The target is a lipocalin-like domain-containing protein from Puia.

Target sequence: MLVICIAISCSKNNGNGNNNNNADSALIKTNLIVLSAWKYDTSGLDTNNSFTITQGGDTTVVPPCERDDSWTFASNNTGTVNTGTKHCTVGEAQTSSFTWSLSTDTKTLKASFNPVLQSGVTILKLDSTHFWVYRDSTYLGVNYRYIVELKH

Starting minibinder: DARGYASKKLLFQNSDGRLAFVHLFYDQSRDVINVYWGELQVTVEPTEVRGDVSTFRFVIERNGHRVLVDARVTRDGDRATIDATVRELSPDE

Co-folded model of the target and the binder:
Amino acid sequence: MLVICIAISCSKNNGNGNNNNNADSALIKTNLIVLSAWKYDTSGLDTNNSFTITQGGDTTVVPPCERDDSWTFASNNTGTVNTGTKHCTVGEAQTSSFTWSLSTDTKTLKASFNPVLQSGVTILKLDSTHFWVYRDSTYLGVNYRYIVELKH
Amino acid sequence: DARGYASKKLLFQNSDGRLAFVHLFYDQSRDVINVYWGELQVTVEPTEVRGDVSTFRFVIERNGHRVLVDARVTRDGDRATIDATVRELSPDE
């Protein structure tokens, strides 16, 4: 009888080795965020806690004049927004700079660009082609989730 | 906002129970508000201007729903703030 305890479930499968995972996670996420400019894909509300957009159209949280913006993040925690060809006002700056940060647990993104980002948004999905964020809110006693999906 | 304009996002529930956003973007160079509601896009002029305060009161309509927007823009140098409300009008008006 050969009983090989590979110990995969005993030692490597303890899951939450959080002592060094935050530093590794922060480096991985920063490298993904700064890789190249991000552009709008879609946005809307999650009205049933599914973490998906369940209501778009009139509830898109990014108006048409902001949908051709591009966000470039830099590893020194600065960034630039280029407004593209669509502008929300005639006097809108073509480029604007901002600062950004990840929380210690790397789940929250803050940026100085606007009040929502200053308060923070939660990263829903971040990989080589997706940068999805959300924020929970309440209206008339009903909870809603604002989702913005960026791509490149 | 780092783009150099004041803006406001107004959430309301229409008479069919559906949520919608009305977005207001204040263009200080022309003292107008650019309004977005879904694919609706309009520019409105102030109803009244007193010193550093511009008041905007207007009705917009989309998909059979008429909403009243009442906005006050207060300027402070090159900055501005928007205080605004939105409500759907009744058929009786």

The target's site includes a loop around Asp58, a short helix carrying Glu66, and hydrophobic strand residues such as Leu45, Tyr139 and Tyr144. All structures here are modeled, and every binding verdict is predicted rather than measured.

Each step alters the baseline, the best design so far. Swapped residues are the binder's, and the partners they touch are the target's.

## Step 1

Tyr5 hydrogen-bonds to Glu66, and Tyr36 rests against Pro63, Pro64 and Cys65. Do Tyr5 to Thr and Tyr36 to Lys gain affinity?

No, predicted affinity falls sharply. No reliable binding arrangement emerges, possibly because two packing rings disappear together.

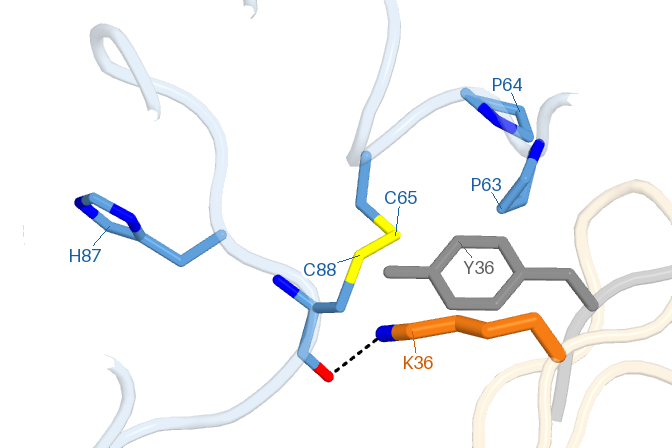
Tyr36 to Lys (old side chain gray, new orange) is shown near target Pro63, Pro64 and Cys65 (blue). Throughout, dashed lines are the polar contacts of just the one model drawn; only those that persist from model to model count as bonds in the text.

## Step 2

Gln13 grazes Tyr139, while Phe25 contacts Pro63, Cys65, Glu66 and Cys88. Is Gln13 to Phe with Phe25 to Trp an upgrade?

No, a large predicted downgrade. Phe13 adds hydrophobic contacts, but Trp25 loses Pro63 and Cys65, perhaps being too bulky.

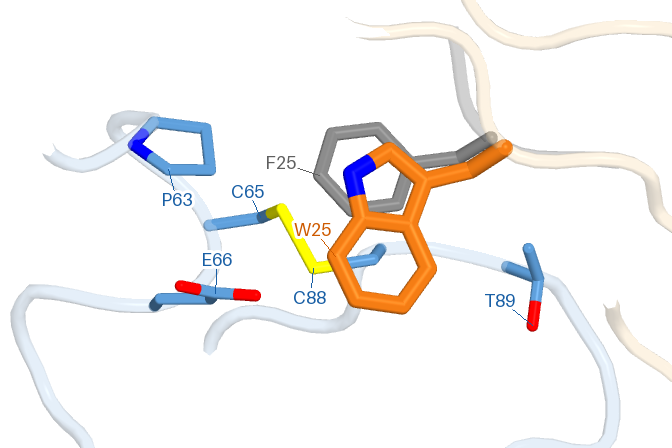
Phe25 to Trp appears beside target Pro63, Cys65 and Cys88.

## Step 3

Leu11 touches Tyr139, and Asp27 hydrogen-bonds to Val90's backbone. Is Leu11 to Phe with Asp27 to Tyr beneficial, detrimental or neutral?

Strongly detrimental, by prediction. The binder cannot be placed reliably, so contacts offer no explanation.

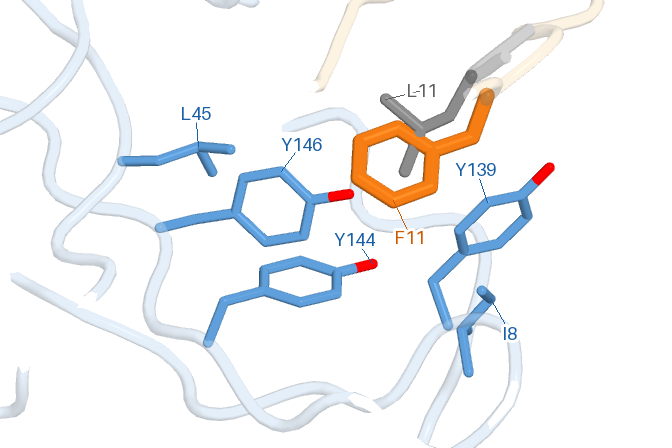
Leu11 to Phe appears near target Leu45 and Tyr139.

## Step 4

Asp27 meets Thr89 and Val90, and Tyr36 covers Pro63 through Cys65. Do Asp27 to Ser and Tyr36 to Phe raise affinity?

No, predicted affinity is about unchanged, and the baseline stays. Both replacements keep those contacts, suggesting that neither the charge nor tyrosine's hydroxyl is essential.

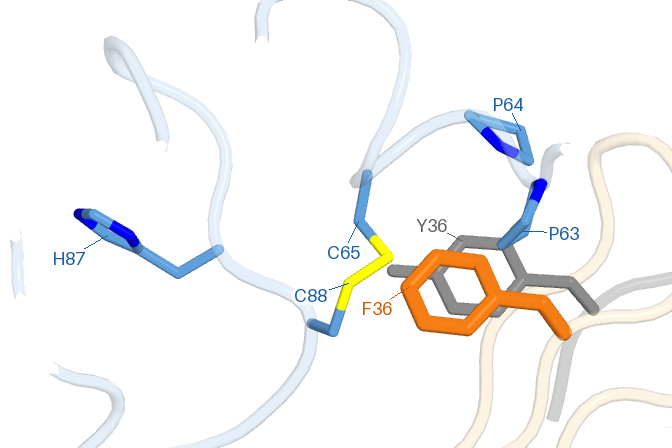
Tyr36 to Phe appears beside target Pro63, Pro64 and Cys88.

## Step 5

Arg3 forms salt bridges with Glu66 and Asp69, while Leu19 touches Leu45, Tyr139 and Tyr144. Is Arg3 to Thr with Leu19 to Val an upgrade?

No, a predicted downgrade. Thr3 makes no lasting contact and Val19 misses Tyr139, so lost charge pairing or shorter reach may be responsible.

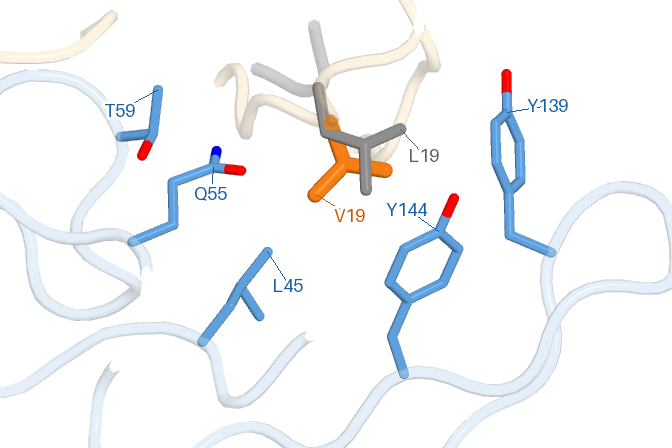
Leu19 to Val appears among target Leu45, Tyr139 and Tyr144.

## Step 6

On the binder's second strand, Phe21 contacts Leu45, Thr59, Val61 and Tyr146. Which label fits Phe21 to Leu: beneficial, detrimental or neutral?

Beneficial, by prediction, and it joins the baseline. Leu21 keeps Thr59, Val61 and a backbone hydrogen bond to Asp58. Its reduced contacts do not explain the gain, though a smaller side chain may fit more comfortably.

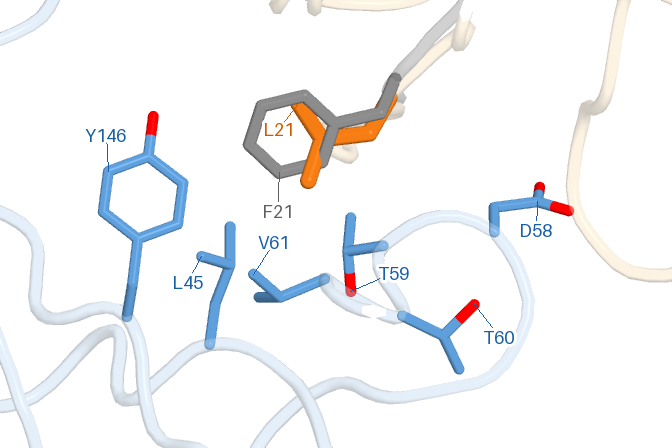
Phe21 to Leu appears beside target Asp58, Thr59 and Val61.

## Step 7

On the binder's first strand, Ser7 lacks a steady partner, and Lys9 hydrogen-bonds to Val61's backbone. Do Ser7 to Ala and Lys9 to His gain affinity?

Yes, predicted affinity improves, and both are kept. Ala7 meets Pro115 and His9 meets Val116, a nonpolar patch that plausibly prefers these less polar residues.

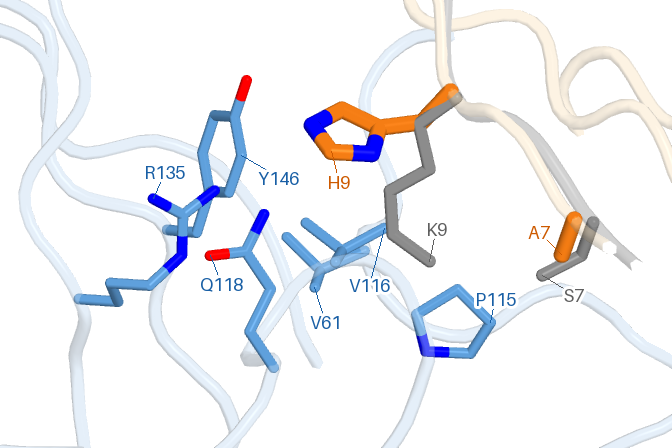
Ser7 to Ala and Lys9 to His appear near target Pro115 and Val116.

## Step 8

Gln13 now lies against Tyr139, and Leu21 against Thr59 and Val61. Is Gln13 to Lys with Leu21 to Phe an upgrade?

No, a computed downgrade. Phe21 regains Tyr146, but contacts with target Pro115 and Val116 vanish, hinting that the binder shifts.

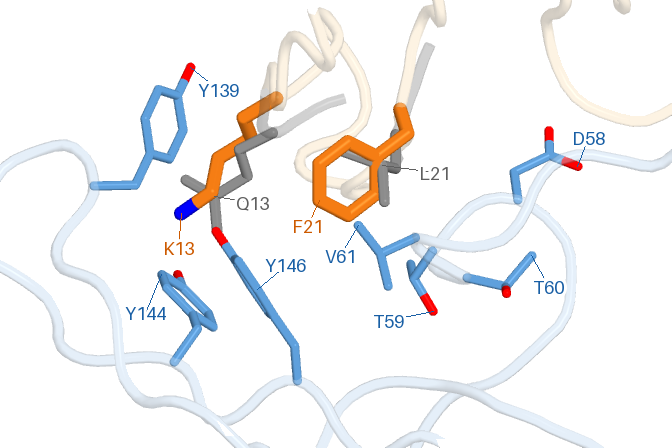
Leu21 to Phe and Gln13 to Lys appear with target Val61 and Tyr139.

## Step 9

Leu21 pairs its backbone with Asp58's. Is Leu21 to Phe alone beneficial, detrimental or neutral?

Detrimental in the model. The ring adds Thr60 and Tyr146, but the binder loses a hydrogen bond to Gln55 and a salt bridge to Arg67. Extra bulk apparently disturbs its neighbors.

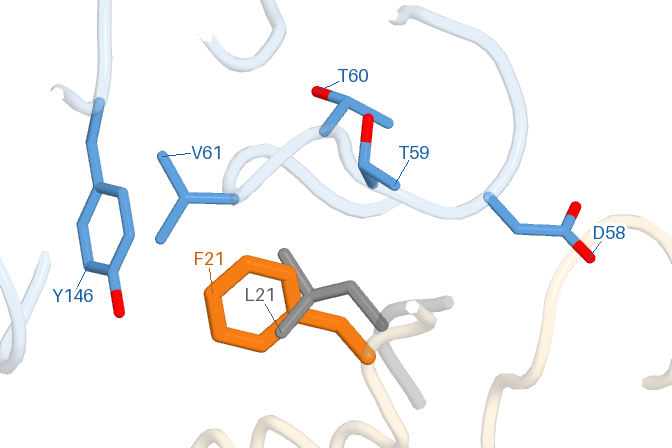
Leu21 to Phe appears beside target Thr60 and Tyr146.

## Step 10

Loop residue Tyr5 touches Glu66, Cys88, Thr89 and Glu92, while Gln13 touches Tyr139. Do Tyr5 to Arg and Gln13 to Lys raise affinity?

Yes, predicted affinity rises, and both enter the baseline. Arg5 forms salt bridges with Glu66 and Glu92, while Lys13 keeps a backbone hydrogen bond to Tyr139. Charge pairing is the likely reason, though neither swap is tested alone.

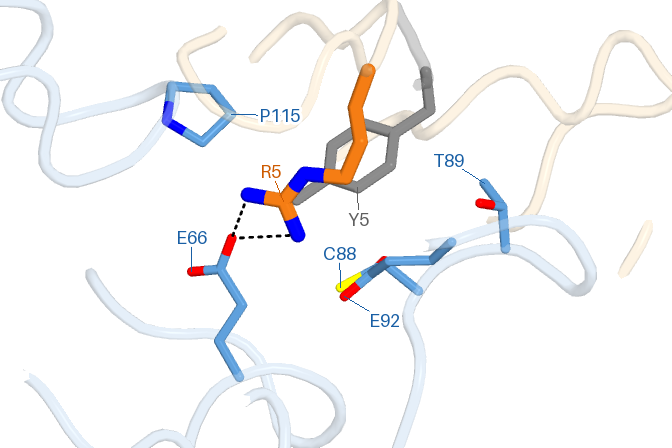
Tyr5 to Arg appears near target Glu66 and Glu92.

## Step 11

Ala7 touches Pro115, and Phe12 only brushes Tyr139. Is Ala7 to Leu with Phe12 to Ser an upgrade?

No, a predicted downgrade. Leu7 finds no additional partner, and Ser12 has no steady one. Crowding or a less stable binder strand could be the cause.

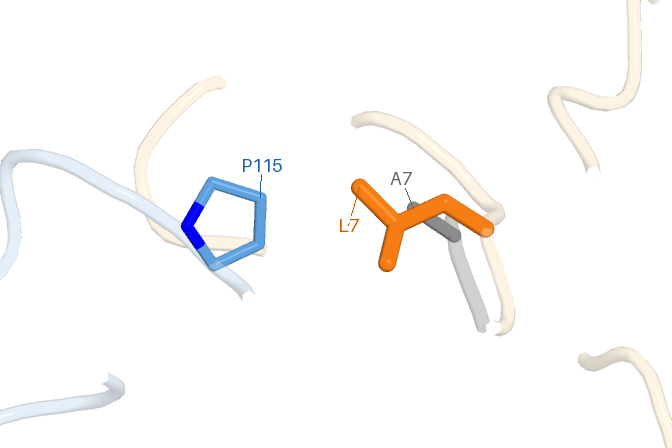
Ala7 to Leu appears beside target Pro115.

## Step 12

In the binder's loops, Arg30 touches Val90 and Glu39 pairs with Arg67. Is Arg30 to Lys with Glu39 to Asp beneficial, detrimental or neutral?

Neutral, by prediction, and neither is kept. Lys30 retains Val90, while the shorter Asp39 loses a seemingly dispensable salt bridge.

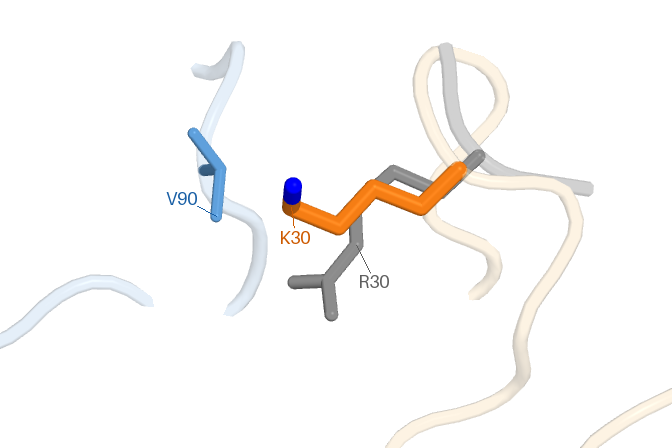
Arg30 to Lys appears beside target Val90.

## Step 13

Leu19 nestles among Leu45, Tyr139 and Tyr144. Is Leu19 to Ala a gain-of-affinity swap?

No, computed affinity hardly moves, and leucine stays. Ala19 keeps Tyr144 and a backbone hydrogen bond to Gln55, and new contacts elsewhere may offset the lost packing.

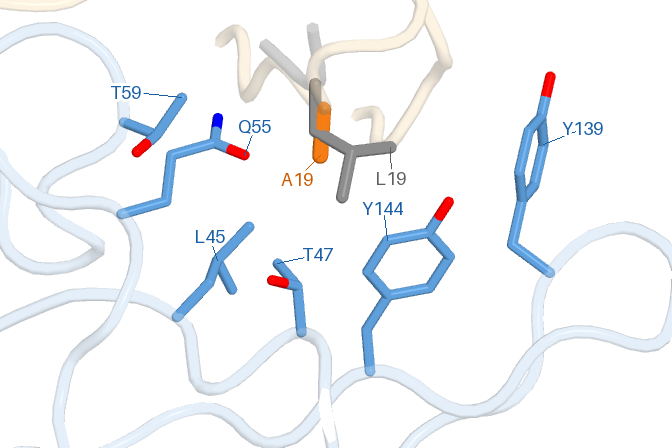
Leu19 to Ala appears near target Gln55 and Tyr144.

## Step 14

His23 hydrogen-bonds to Thr60's backbone, and Tyr36 lies over Pro63 through Cys65. Is His23 to Arg with Tyr36 to Phe an upgrade?

No, a modeled downgrade. Arg23 bonds to Val61's backbone instead, while Phe36 preserves its packing. Since Phe36 is tolerated in step 4, the long arginine is the likelier cause.

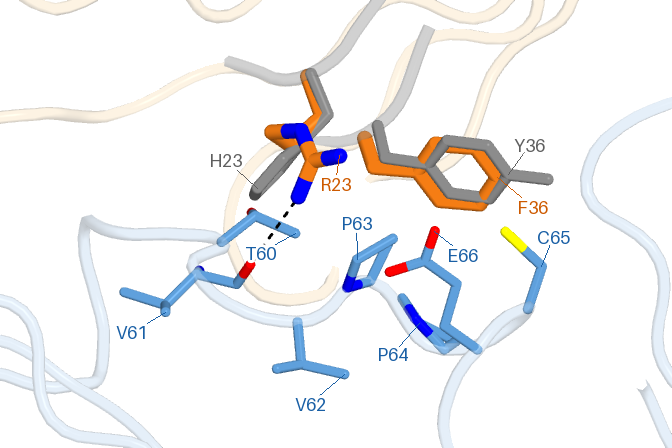
His23 to Arg and Tyr36 to Phe appear along target Thr60 through Glu66.

## Step 15

Near the binder's N-terminus, Ala2 touches Ser112. Is Ala2 to His beneficial, detrimental or neutral?

Neutral in the model, so alanine stays. His2 meets the same serine, and its ring apparently adds little.

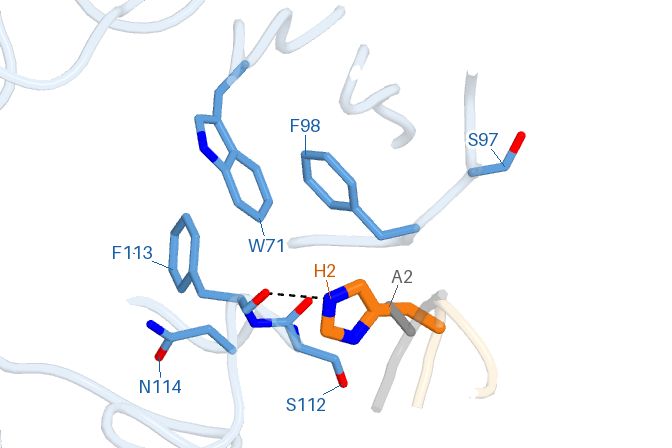
Ala2 to His appears near target Ser112 and Phe113.

## Step 16

Ala7 touches Pro115, and Phe25 sits among Pro63, Cys65, Cys88 and Pro115. Do Ala7 to Leu and Phe25 to Arg gain affinity?

No, predicted affinity drops steeply. Leu7 keeps Pro115, while Arg25 pairs with Glu66 but retains only Cys88 of its old partners. A salt bridge probably cannot replace that nonpolar packing.

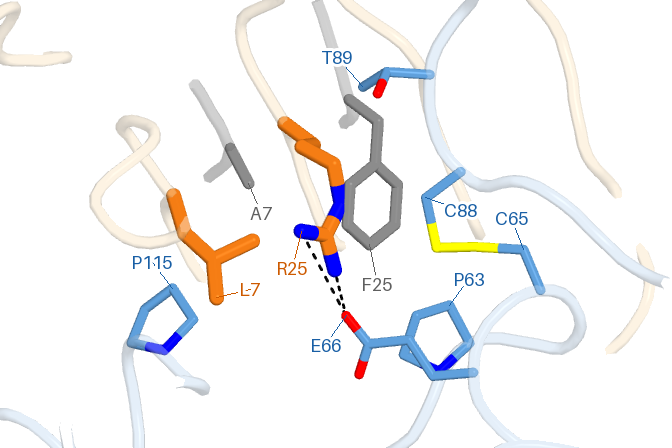
Phe25 to Arg and Ala7 to Leu appear near target Glu66, Cys88 and Pro115.

## Step 17

Through their backbones, Lys13 hydrogen-bonds to Tyr139 and Leu21 to Asp58. Is Lys13 to Arg with Leu21 to Pro an upgrade?

No, a predicted downgrade. Both bonds disappear. Proline lacks an amide hydrogen and suits strands poorly, which likely contributes.

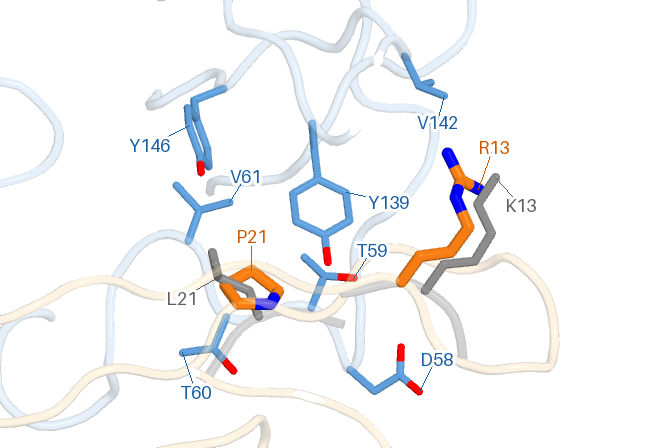
Leu21 to Pro and Lys13 to Arg appear with target Asp58 and Tyr139.

## Step 18

Leu11 leans on Tyr139, and Trp37 on Asp58. Is Leu11 to Trp with Trp37 to His beneficial, detrimental or neutral?

Strongly detrimental, by prediction. His37 keeps Asp58 and Trp11 adds Leu45, Val61 and Tyr144, but contacts with target Pro115 and Val116 vanish. The larger ring may displace the binder's first strand.

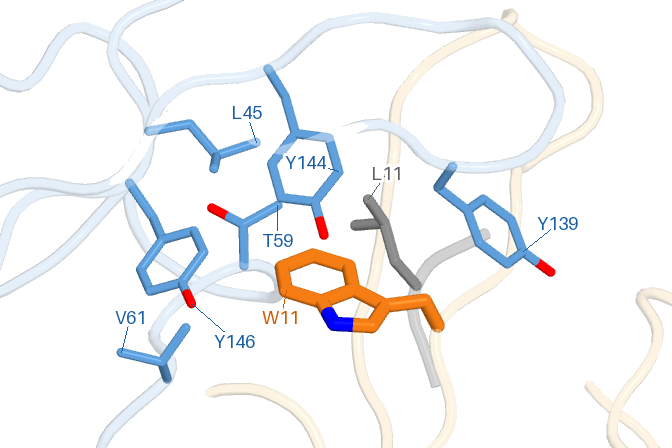
Leu11 to Trp appears among target Leu45, Val61 and Tyr139.

## What this target wants

The best design comes from step 10 and is predicted to bind far better than the start. It carries Tyr5 to Arg, Ser7 to Ala, Lys9 to His, Gln13 to Lys and Phe21 to Leu.

Final sequence: DARGRAAKHLLFKNSDGRLALVHLFYDQSRDVINVYWGELQVTVEPTEVRGDVSTFRFVIERNGHRVLVDARVTRDGDRATIDATVRELSPDE

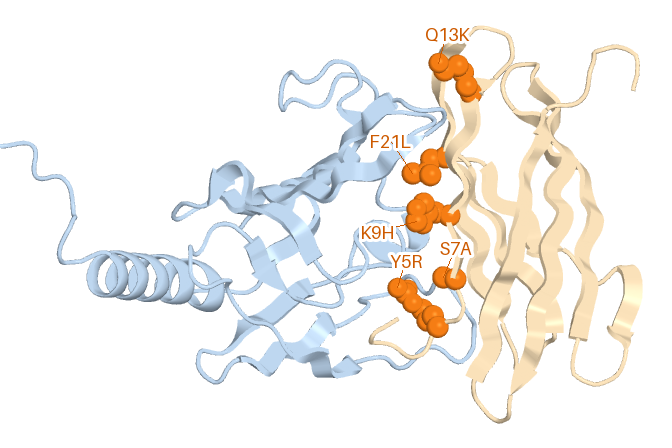
The final complex shows the target in pale blue, the binder in pale orange and changed side chains as orange spheres.

The predictions favor arginines at binder positions 3 and 5, facing target Asp69, Glu66 and Glu92. Along the second strand, they favor leucine at 21 with its backbone bond intact, histidine at 23, and phenylalanine at 25, which joins an aromatic ring at 36 against target Pro63 and Cys65. Binder Ala7 and His9 suit target Pro115 and Val116.

They disfavor phenylalanine or proline at binder position 21, large rings at 11, leucine at 7, tryptophan at 25, and positive charge at 23, 25 or 36. Apart from leucine over phenylalanine at 21, these preferences are inferred from paired swaps and remain tentative.